# Side-chain replacements in a nanobody designed against RelE

A helical glutamate stands out at this site on the target, a negative charge set among phenylalanine and leucine side chains. The target is the addiction module toxin RelE from an unclassified Candidatus Omnitrophota bacterium, and the binder is a 126-residue nanobody. All structures and binding outcomes here come from computation, not experiment.

Target sequence: MAEYAAYYFQTEGGRAPVEEFINGLDPAAQRKFFFKRSLLEEFGPRLPQPHAKRLEENLYELRFETHAGQIRAFYCFDGKRIILVHAMKKKTQKLPAQEFALAVQRKNTYLAHKG

Starting nanobody: QVQLVESGGGSVQAGGSLRLSCAASGNTDYIAMMGWFRQAPGKEREGVAALPVVIDETYYADSVKGRFTVSLDNAKNTVYLQMNSLKPEDTALYYCAAREPGSSYRWDRPESYAYWGQGTQVTVSA

Predicted complex (target, then binder):
Amino acid sequence: MAEYAAYYFQTEGGRAPVEEFINGLDPAAQRKFFFKRSLLEEFGPRLPQPHAKRLEENLYELRFETHAGQIRAFYCFDGKRIILVHAMKKKTQKLPAQEFALAVQRKNTYLAHKG
Amino acid sequence: QVQLVESGGGSVQAGGSLRLSCAASGNTDYIAMMGWFRQAPGKEREGVAALPVVIDETYYADSVKGRFTVSLDNAKNTVYLQMNSLKPEDTALYYCAAREPGSSYRWDRPESYAYWGQGTQVTVSA
Repeated sequence: MAEYAAYYFQTEGGRAPVEEFINGLDPAAQRKFFFKRSLLEEFGPRLPQPHAKRLEENLYELRFETHAGQIRAFYCFDGKRIILVHAMKKKTQKLPAQEFALAVQRKNTYLAHKG
Repeated sequence: QVQLVESGGGSVQAGGSLRLSCAASGNTDYIAMMGWFRQAPGKEREGVAALPVVIDETYYADSVKGRFTVSLDNAKNTVYLQMNSLKPEDTALYYCAAREPGSSYRWDRPESYAYWGQGTQVTVSA
């Protein structure tokens, strides 16, 4: 069985921003996301670059290329749960500070409320 | 939508070596594990060696450890099985197999693999 399971972060209103972002992608890009998510569920923290990158304490980036551009999805661990907190299309080489801050904020919100 | 084609089988005397190749084509971007199975007449198909595509690990049946080496050439989408110090007991039809990511915990379970080659015969004479 898979060691980890992925979940989408939900806002107070019950919206799942990452799920909404992924649902807006074309089918080929969605398939690549689901493949990467399944790799993450199978291998967890052992998933190496170029698939995953550690950004800070308990915040990681899942990366993949599509014909529409590079997608980045941000996640954290809660035991065996993988919480997908933010996703975006990359427009520049450097991660915009606003996108990083949003991922950190959602991670902190999730971890503060689970406990 | 993944095709696997094995090659490199043949006949050798005990103590000899063979190298099997398995070329993958089609939608190979979604493969998480590749490996080798074998089946001798009258026996069940058994796992020989396998490796995940995304991490640097290899798995072997106890009966082949130290003699067989599995490897992957990502540029060619080709998995190899180097078989050294062959024994008559290694005689079998060897299959290449591949699977997408999933919940399987054991590398050697044939039922976890979705894609199979047609097999290549290895015969080891005394």

Numbering runs sequentially along each chain, without an antibody scheme. The glutamate is target E42, which forms a salt bridge with binder R99 and a hydrogen bond with the backbone of binder G102. Binder Y30 in CDR1 and P101 in CDR3 lie against target F35. In CDR2, binder P52, V54 and I55 gather around target F43, while binder E57 pairs with target R46. Binder S103 and Y105 reach the target's N-terminus.

Each variant is built on and compared with the template, the best design up to that point.

## D29Y and I31K

If D29Y and I31K are engineered into the binder, the target is predicted to find it a far looser partner. In the template, both CDR1 residues only graze target F35. The variant cannot be placed reliably, so its contacts are unknown. An added ring may crowd the loop, or lysine may be repelled by target R31 and K32. The template stays.

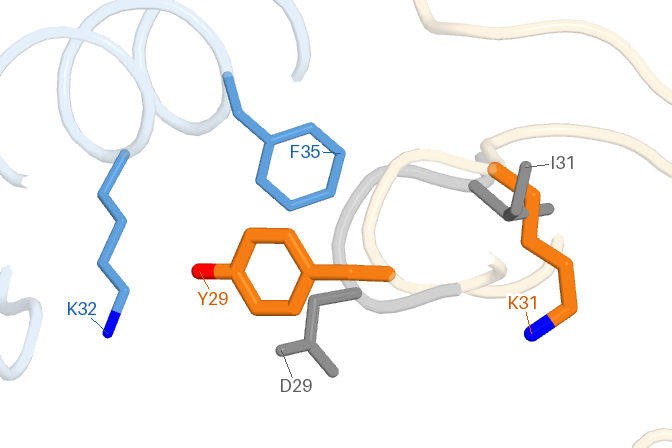
D29Y and I31K near target K32 and F35, with old side chains in gray, new ones in orange and target residues in blue. Here and below, any dashes link polar atoms that lie close in one sampled model; the text goes by what most predictions agree on, which may be fewer bonds.

## D29L, Y30M and P101L

Predicted affinity for the D29L, Y30M and P101L variant drops sharply. Binder D29 is peripheral, but Y30 rests on target R31 and F35, and P101 on target F35, S38 and L39. No dependable arrangement emerges for the variant, and it is discarded. Exchanging two rigid rings for flexible chains plausibly spoils the fit around target F35, although the replacements cannot be judged separately.

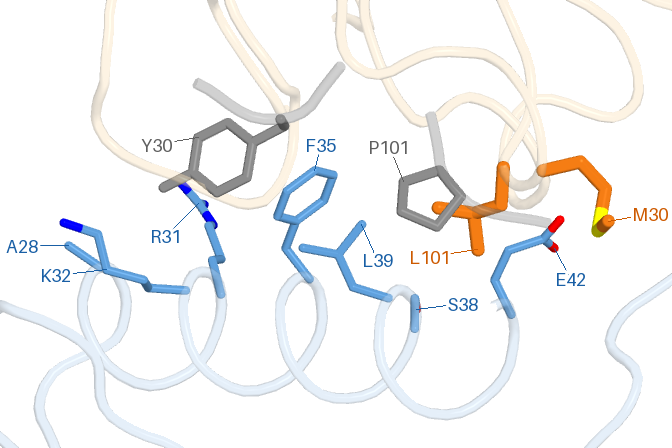
P101L and Y30M beside target R31, F35, S38 and L39.

## D29T and Y105F

The combination of D29T and Y105F is about binding-neutral in the prediction. Threonine at binder position 29 brushes target F35, as aspartate does. Binder Y105 hydrogen-bonds to the backbone of target M1 and A2 and lies against M1, A2 and E3. Phenylalanine, lacking the hydroxyl, retains only the packing with target M1, which suggests that those hydrogen bonds contribute little. The template is unchanged.

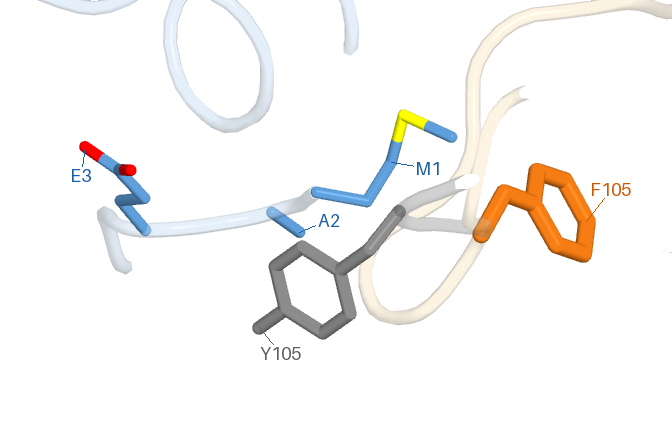
Y105F beside target M1, A2 and E3.

## A32L and S103G

The next variant carries A32L and S103G, and modeling indicates that they severely impair binding. Binder A32 in CDR1 sits just within reach of target L39 and E42, while S103 contacts target M1 and shares a backbone hydrogen bond with it. The variant's position on the target is uncertain. Leucine may not fit the space alanine occupies, and glycine may loosen CDR3. Neither is kept.

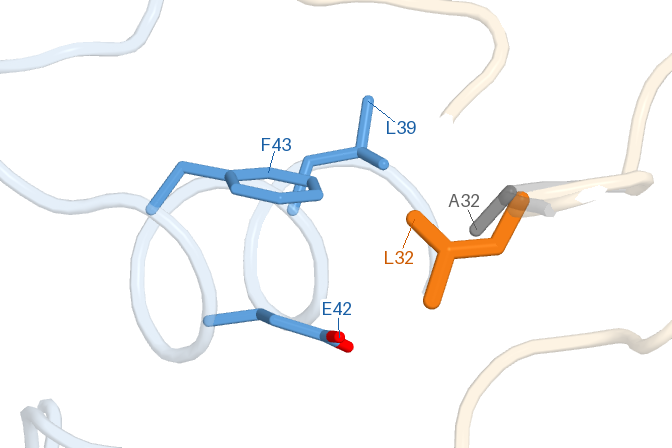
A32L near target L39, E42 and F43.

## Y30F and S104R

The Y30F and S104R variant is predicted to engage the target more strongly than the template does. Binder F30 preserves the packing against target R31 and F35 and adds K32. A nonpolar ring suits both the neighboring phenylalanine and the aliphatic stems of these basic residues. Binder S104 skims target M1 and E42, whereas R104 skims only M1.

Meanwhile, binder Y105 loses its hydrogen bonds to target M1 and A2 and its packing on A2, again suggesting they are dispensable. The gain cannot be assigned to either replacement alone, and both enter the template.

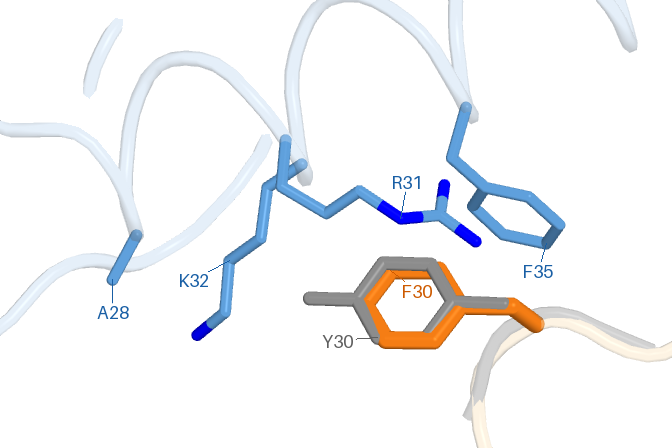
Y30F beside target R31, K32 and F35.

## A32R, E57K and S103K

With A32R, E57K and S103K, the binder is expected to be a much looser partner. In the template, binder A32 lightly meets target L39 and E42, E57 forms a salt bridge with target R46, and S103 now has no stable contact. The variant yields no trustworthy complex and is set aside. Lysine at 57 would turn an attraction into a repulsion, and arginine at 32 may be too large.

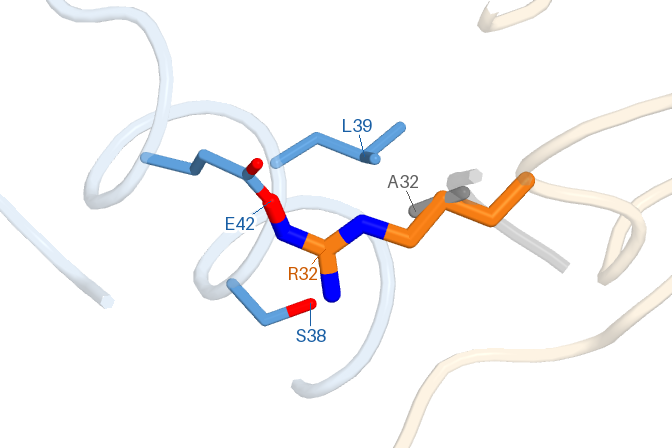
A32R near target S38, L39 and E42.

## I31L, P52L and G102R

Computed affinity falls steeply for the I31L, P52L and G102R variant. In the template, binder I31 is marginal to target F35, P52 sits against target F43, and the G102 backbone bonds to target E42. No reliable placement shows what becomes of these contacts. Arginine complements glutamate in charge, but its bulk may obstruct the close backbone approach, and losing proline may reshape CDR2. The template stands.

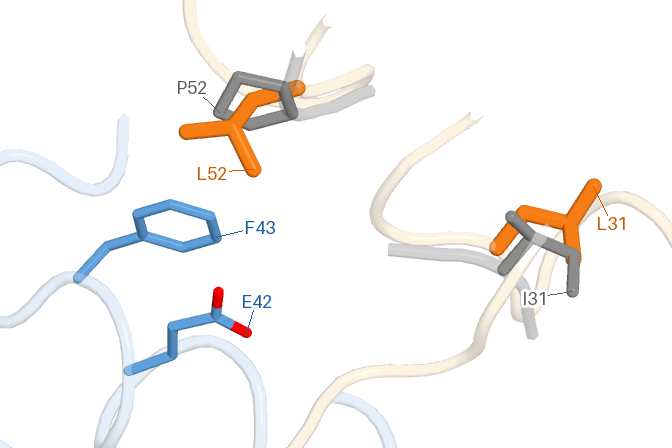
P52L and I31L with target E42 and F43.

## S103P, Y105A and S112D

Together, S103P, Y105A and S112D are a predicted gain for binding. Where binder S103 has no lasting contact, P103 lightly touches target E3, Y4, E41 and E42. Binder A105 grazes target M1, as Y105 does, and also E42. Position 112 makes no steady contact in either form.

Such faint contacts do not explain the improvement. Proline may stiffen CDR3, or removing the tyrosine ring may let the loop settle. All three replacements are carried forward.

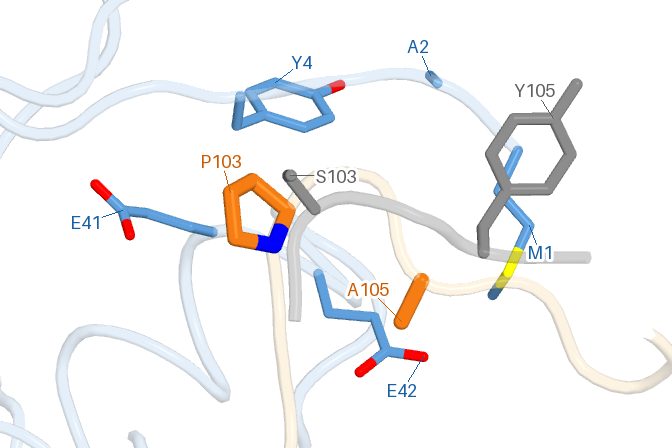
S103P and Y105A near target M1, Y4, E41 and E42.

## F30E and G102S

Modeling F30E with G102S points to greatly impaired binding. Binder F30 lies against target R31, K32 and F35, but E30 retains only a glancing contact with F35. A salt bridge that the template has between binder E100 and target R31 also disappears. Binder S102 preserves the backbone hydrogen bond to target E42.

The lost contacts suggest that this patch needs a broad nonpolar surface more than a complementary charge, though serine may share the blame. The variant is dropped.

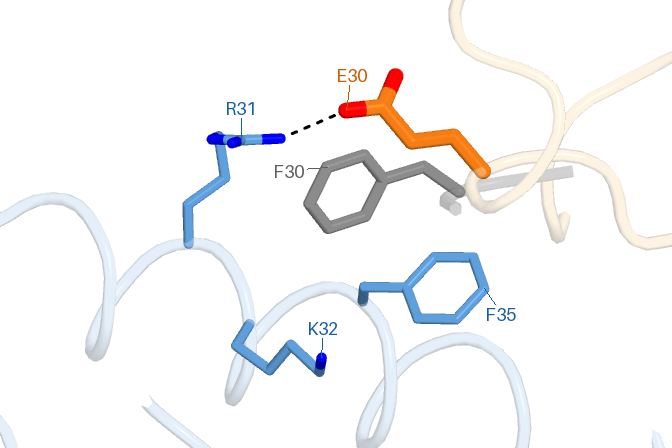
F30E beside target R31, K32 and F35.

## I55V, R99K and P103R

The I55V, R99K and P103R variant is expected to hold the target far more weakly than the template does. Binder I55 contacts target F43 and R46, R99 pairs with target E42, and P103 lies at the interface's edge. The variant has no well-defined bound position and is not adopted. Valine offers less surface, lysine lacks arginine's planar set of hydrogen-bond donors, and removing proline frees the loop. Any of these could contribute.

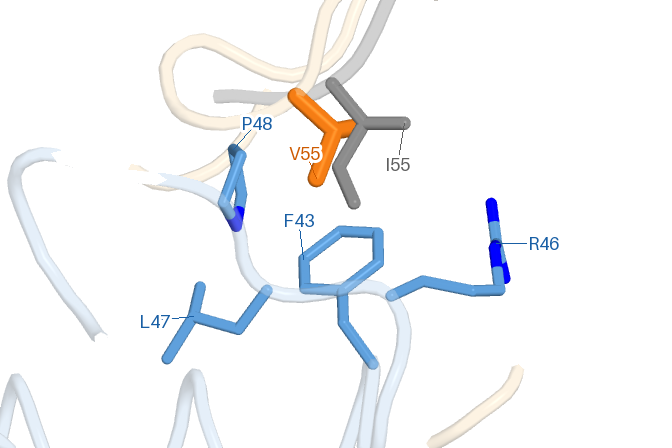
I55V near target F43, R46, L47 and P48.

## P101A and P103N

Introducing P101A and P103N makes the binder a looser partner in the prediction. Binder A101 still contacts target S38 and L39 but no longer reaches F35. Binder N103 replaces proline's light contacts with a hydrogen bond to the backbone of target Y4 and packing against E41. These additions apparently fail to offset the lost contact with target F35 or the greater flexibility of CDR3. Both prolines remain in the template.

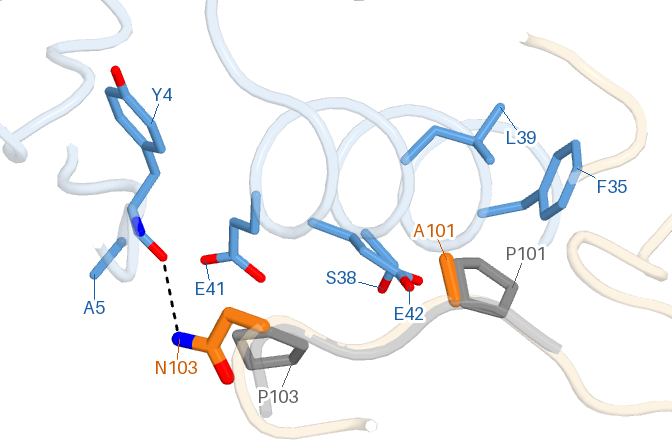
P101A and P103N with target Y4, F35, S38, L39 and E41.

## F30W and P101N

Predicted affinity for the F30W and P101N variant is much lower. In the template, both binder residues meet target F35, with F30 extending to R31 and K32 and P101 to S38 and L39. The variant's binding mode is unresolved. Tryptophan may be oversized, and asparagine brings a polar amide to a largely nonpolar patch. Neither replacement is retained.

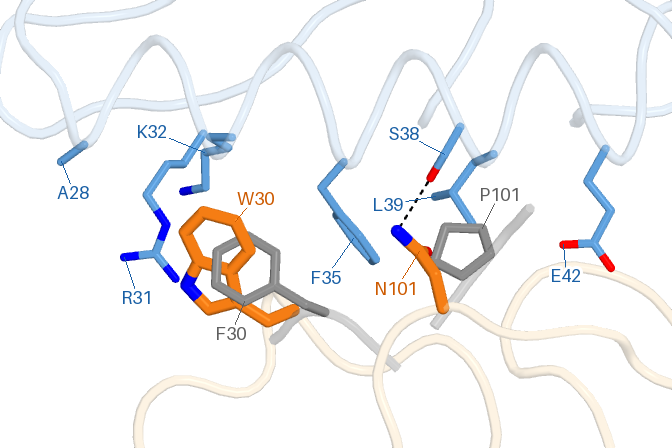
F30W and P101N beside target R31, K32, F35, S38 and L39.

## F30Y and P103G

F30Y with P103G is computed to be roughly binding-neutral. Binder Y30 contacts target R31, K32 and F35, just as F30 does. Binder G103 keeps proline's faint contacts with target E3, Y4, E41 and E42 and also brushes A2 and S38. Unless opposing effects cancel, the hydroxyl at 30 matters little and proline at 103 is not essential. The template is retained.

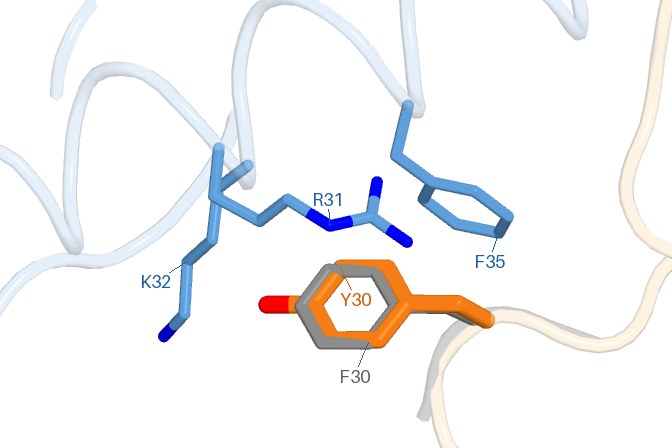
F30Y beside target R31, K32 and F35.

## A32H, E57T and Y59F

The modeled effect of A32H, E57T and Y59F is a large loss of binding. In the template, binder A32 borders target L39 and E42, E57 pairs with target R46, and Y59 in CDR2 grazes target F43 and R46. The variant cannot be positioned with confidence and is rejected. Threonine cannot form the salt bridge, and histidine, like leucine and arginine, may overfill position 32.

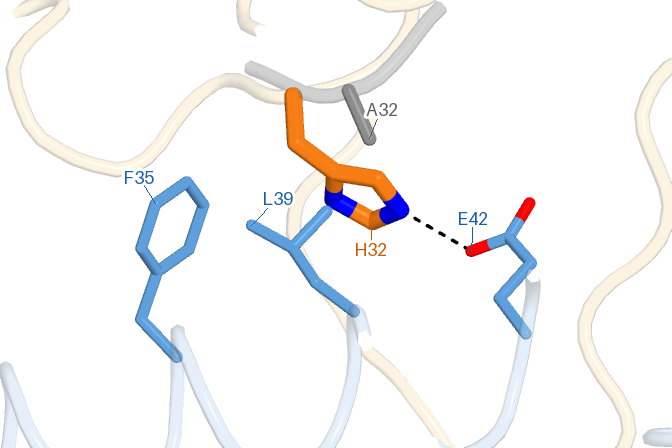
A32H near target F35, L39 and E42.

## E57L and G102S

The E57L and G102S variant is predicted to engage the target less strongly than the template does. Binder L57 only skims target R46, and the salt bridge is gone. Binder S102 again maintains the backbone hydrogen bond to target E42. The missing charge pair is the likelier cause, but serine is never tested alone. The template does not change.

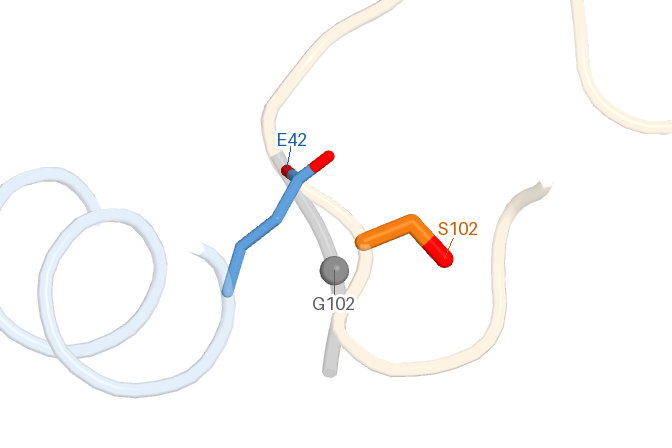
G102S beside target E42.

## The final design

The best design carries Y30F, S103P, S104R, Y105A and S112D. It is predicted to bind far better than the starting nanobody, with moderate confidence in the modeled interface.

Final nanobody: QVQLVESGGGSVQAGGSLRLSCAASGNTDFIAMMGWFRQAPGKEREGVAALPVVIDETYYADSVKGRFTVSLDNAKNTVYLQMNSLKPEDTALYYCAAREPGPRARWDRPEDYAYWGQGTQVTVSA

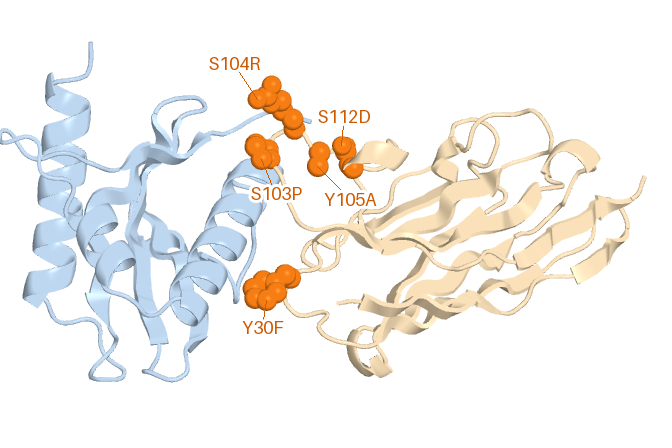
The final complex, with the target in pale blue, the binder in pale orange and side chains that differ from the start as orange spheres.

## What the predictions favor at this site

The predictions favor nonpolar rings around target F35: phenylalanine or tyrosine at binder position 30 and proline at 101. Binder P52, V54 and I55 supply a second nonpolar patch on target F43, with V54 also reaching target L39, L47 and H51.

Complementary charges surround these patches. Binder E57 pairs with target R46, R99 with target E42, E100 with target R31 and, in the final model, R104 with target E3. Binder position 102 offers its backbone to target E42, with glycine the best-supported choice. Positions 103 and 105 appear more tolerant, and hydrogen bonds to the target's N-terminal backbone seem optional.

Because every variant combines replacements, the cautions are inferences. The predictions argue against enlarging binder A32, removing the negative charge at 57, replacing P101, or putting a flexible, charged or oversized side chain at 30.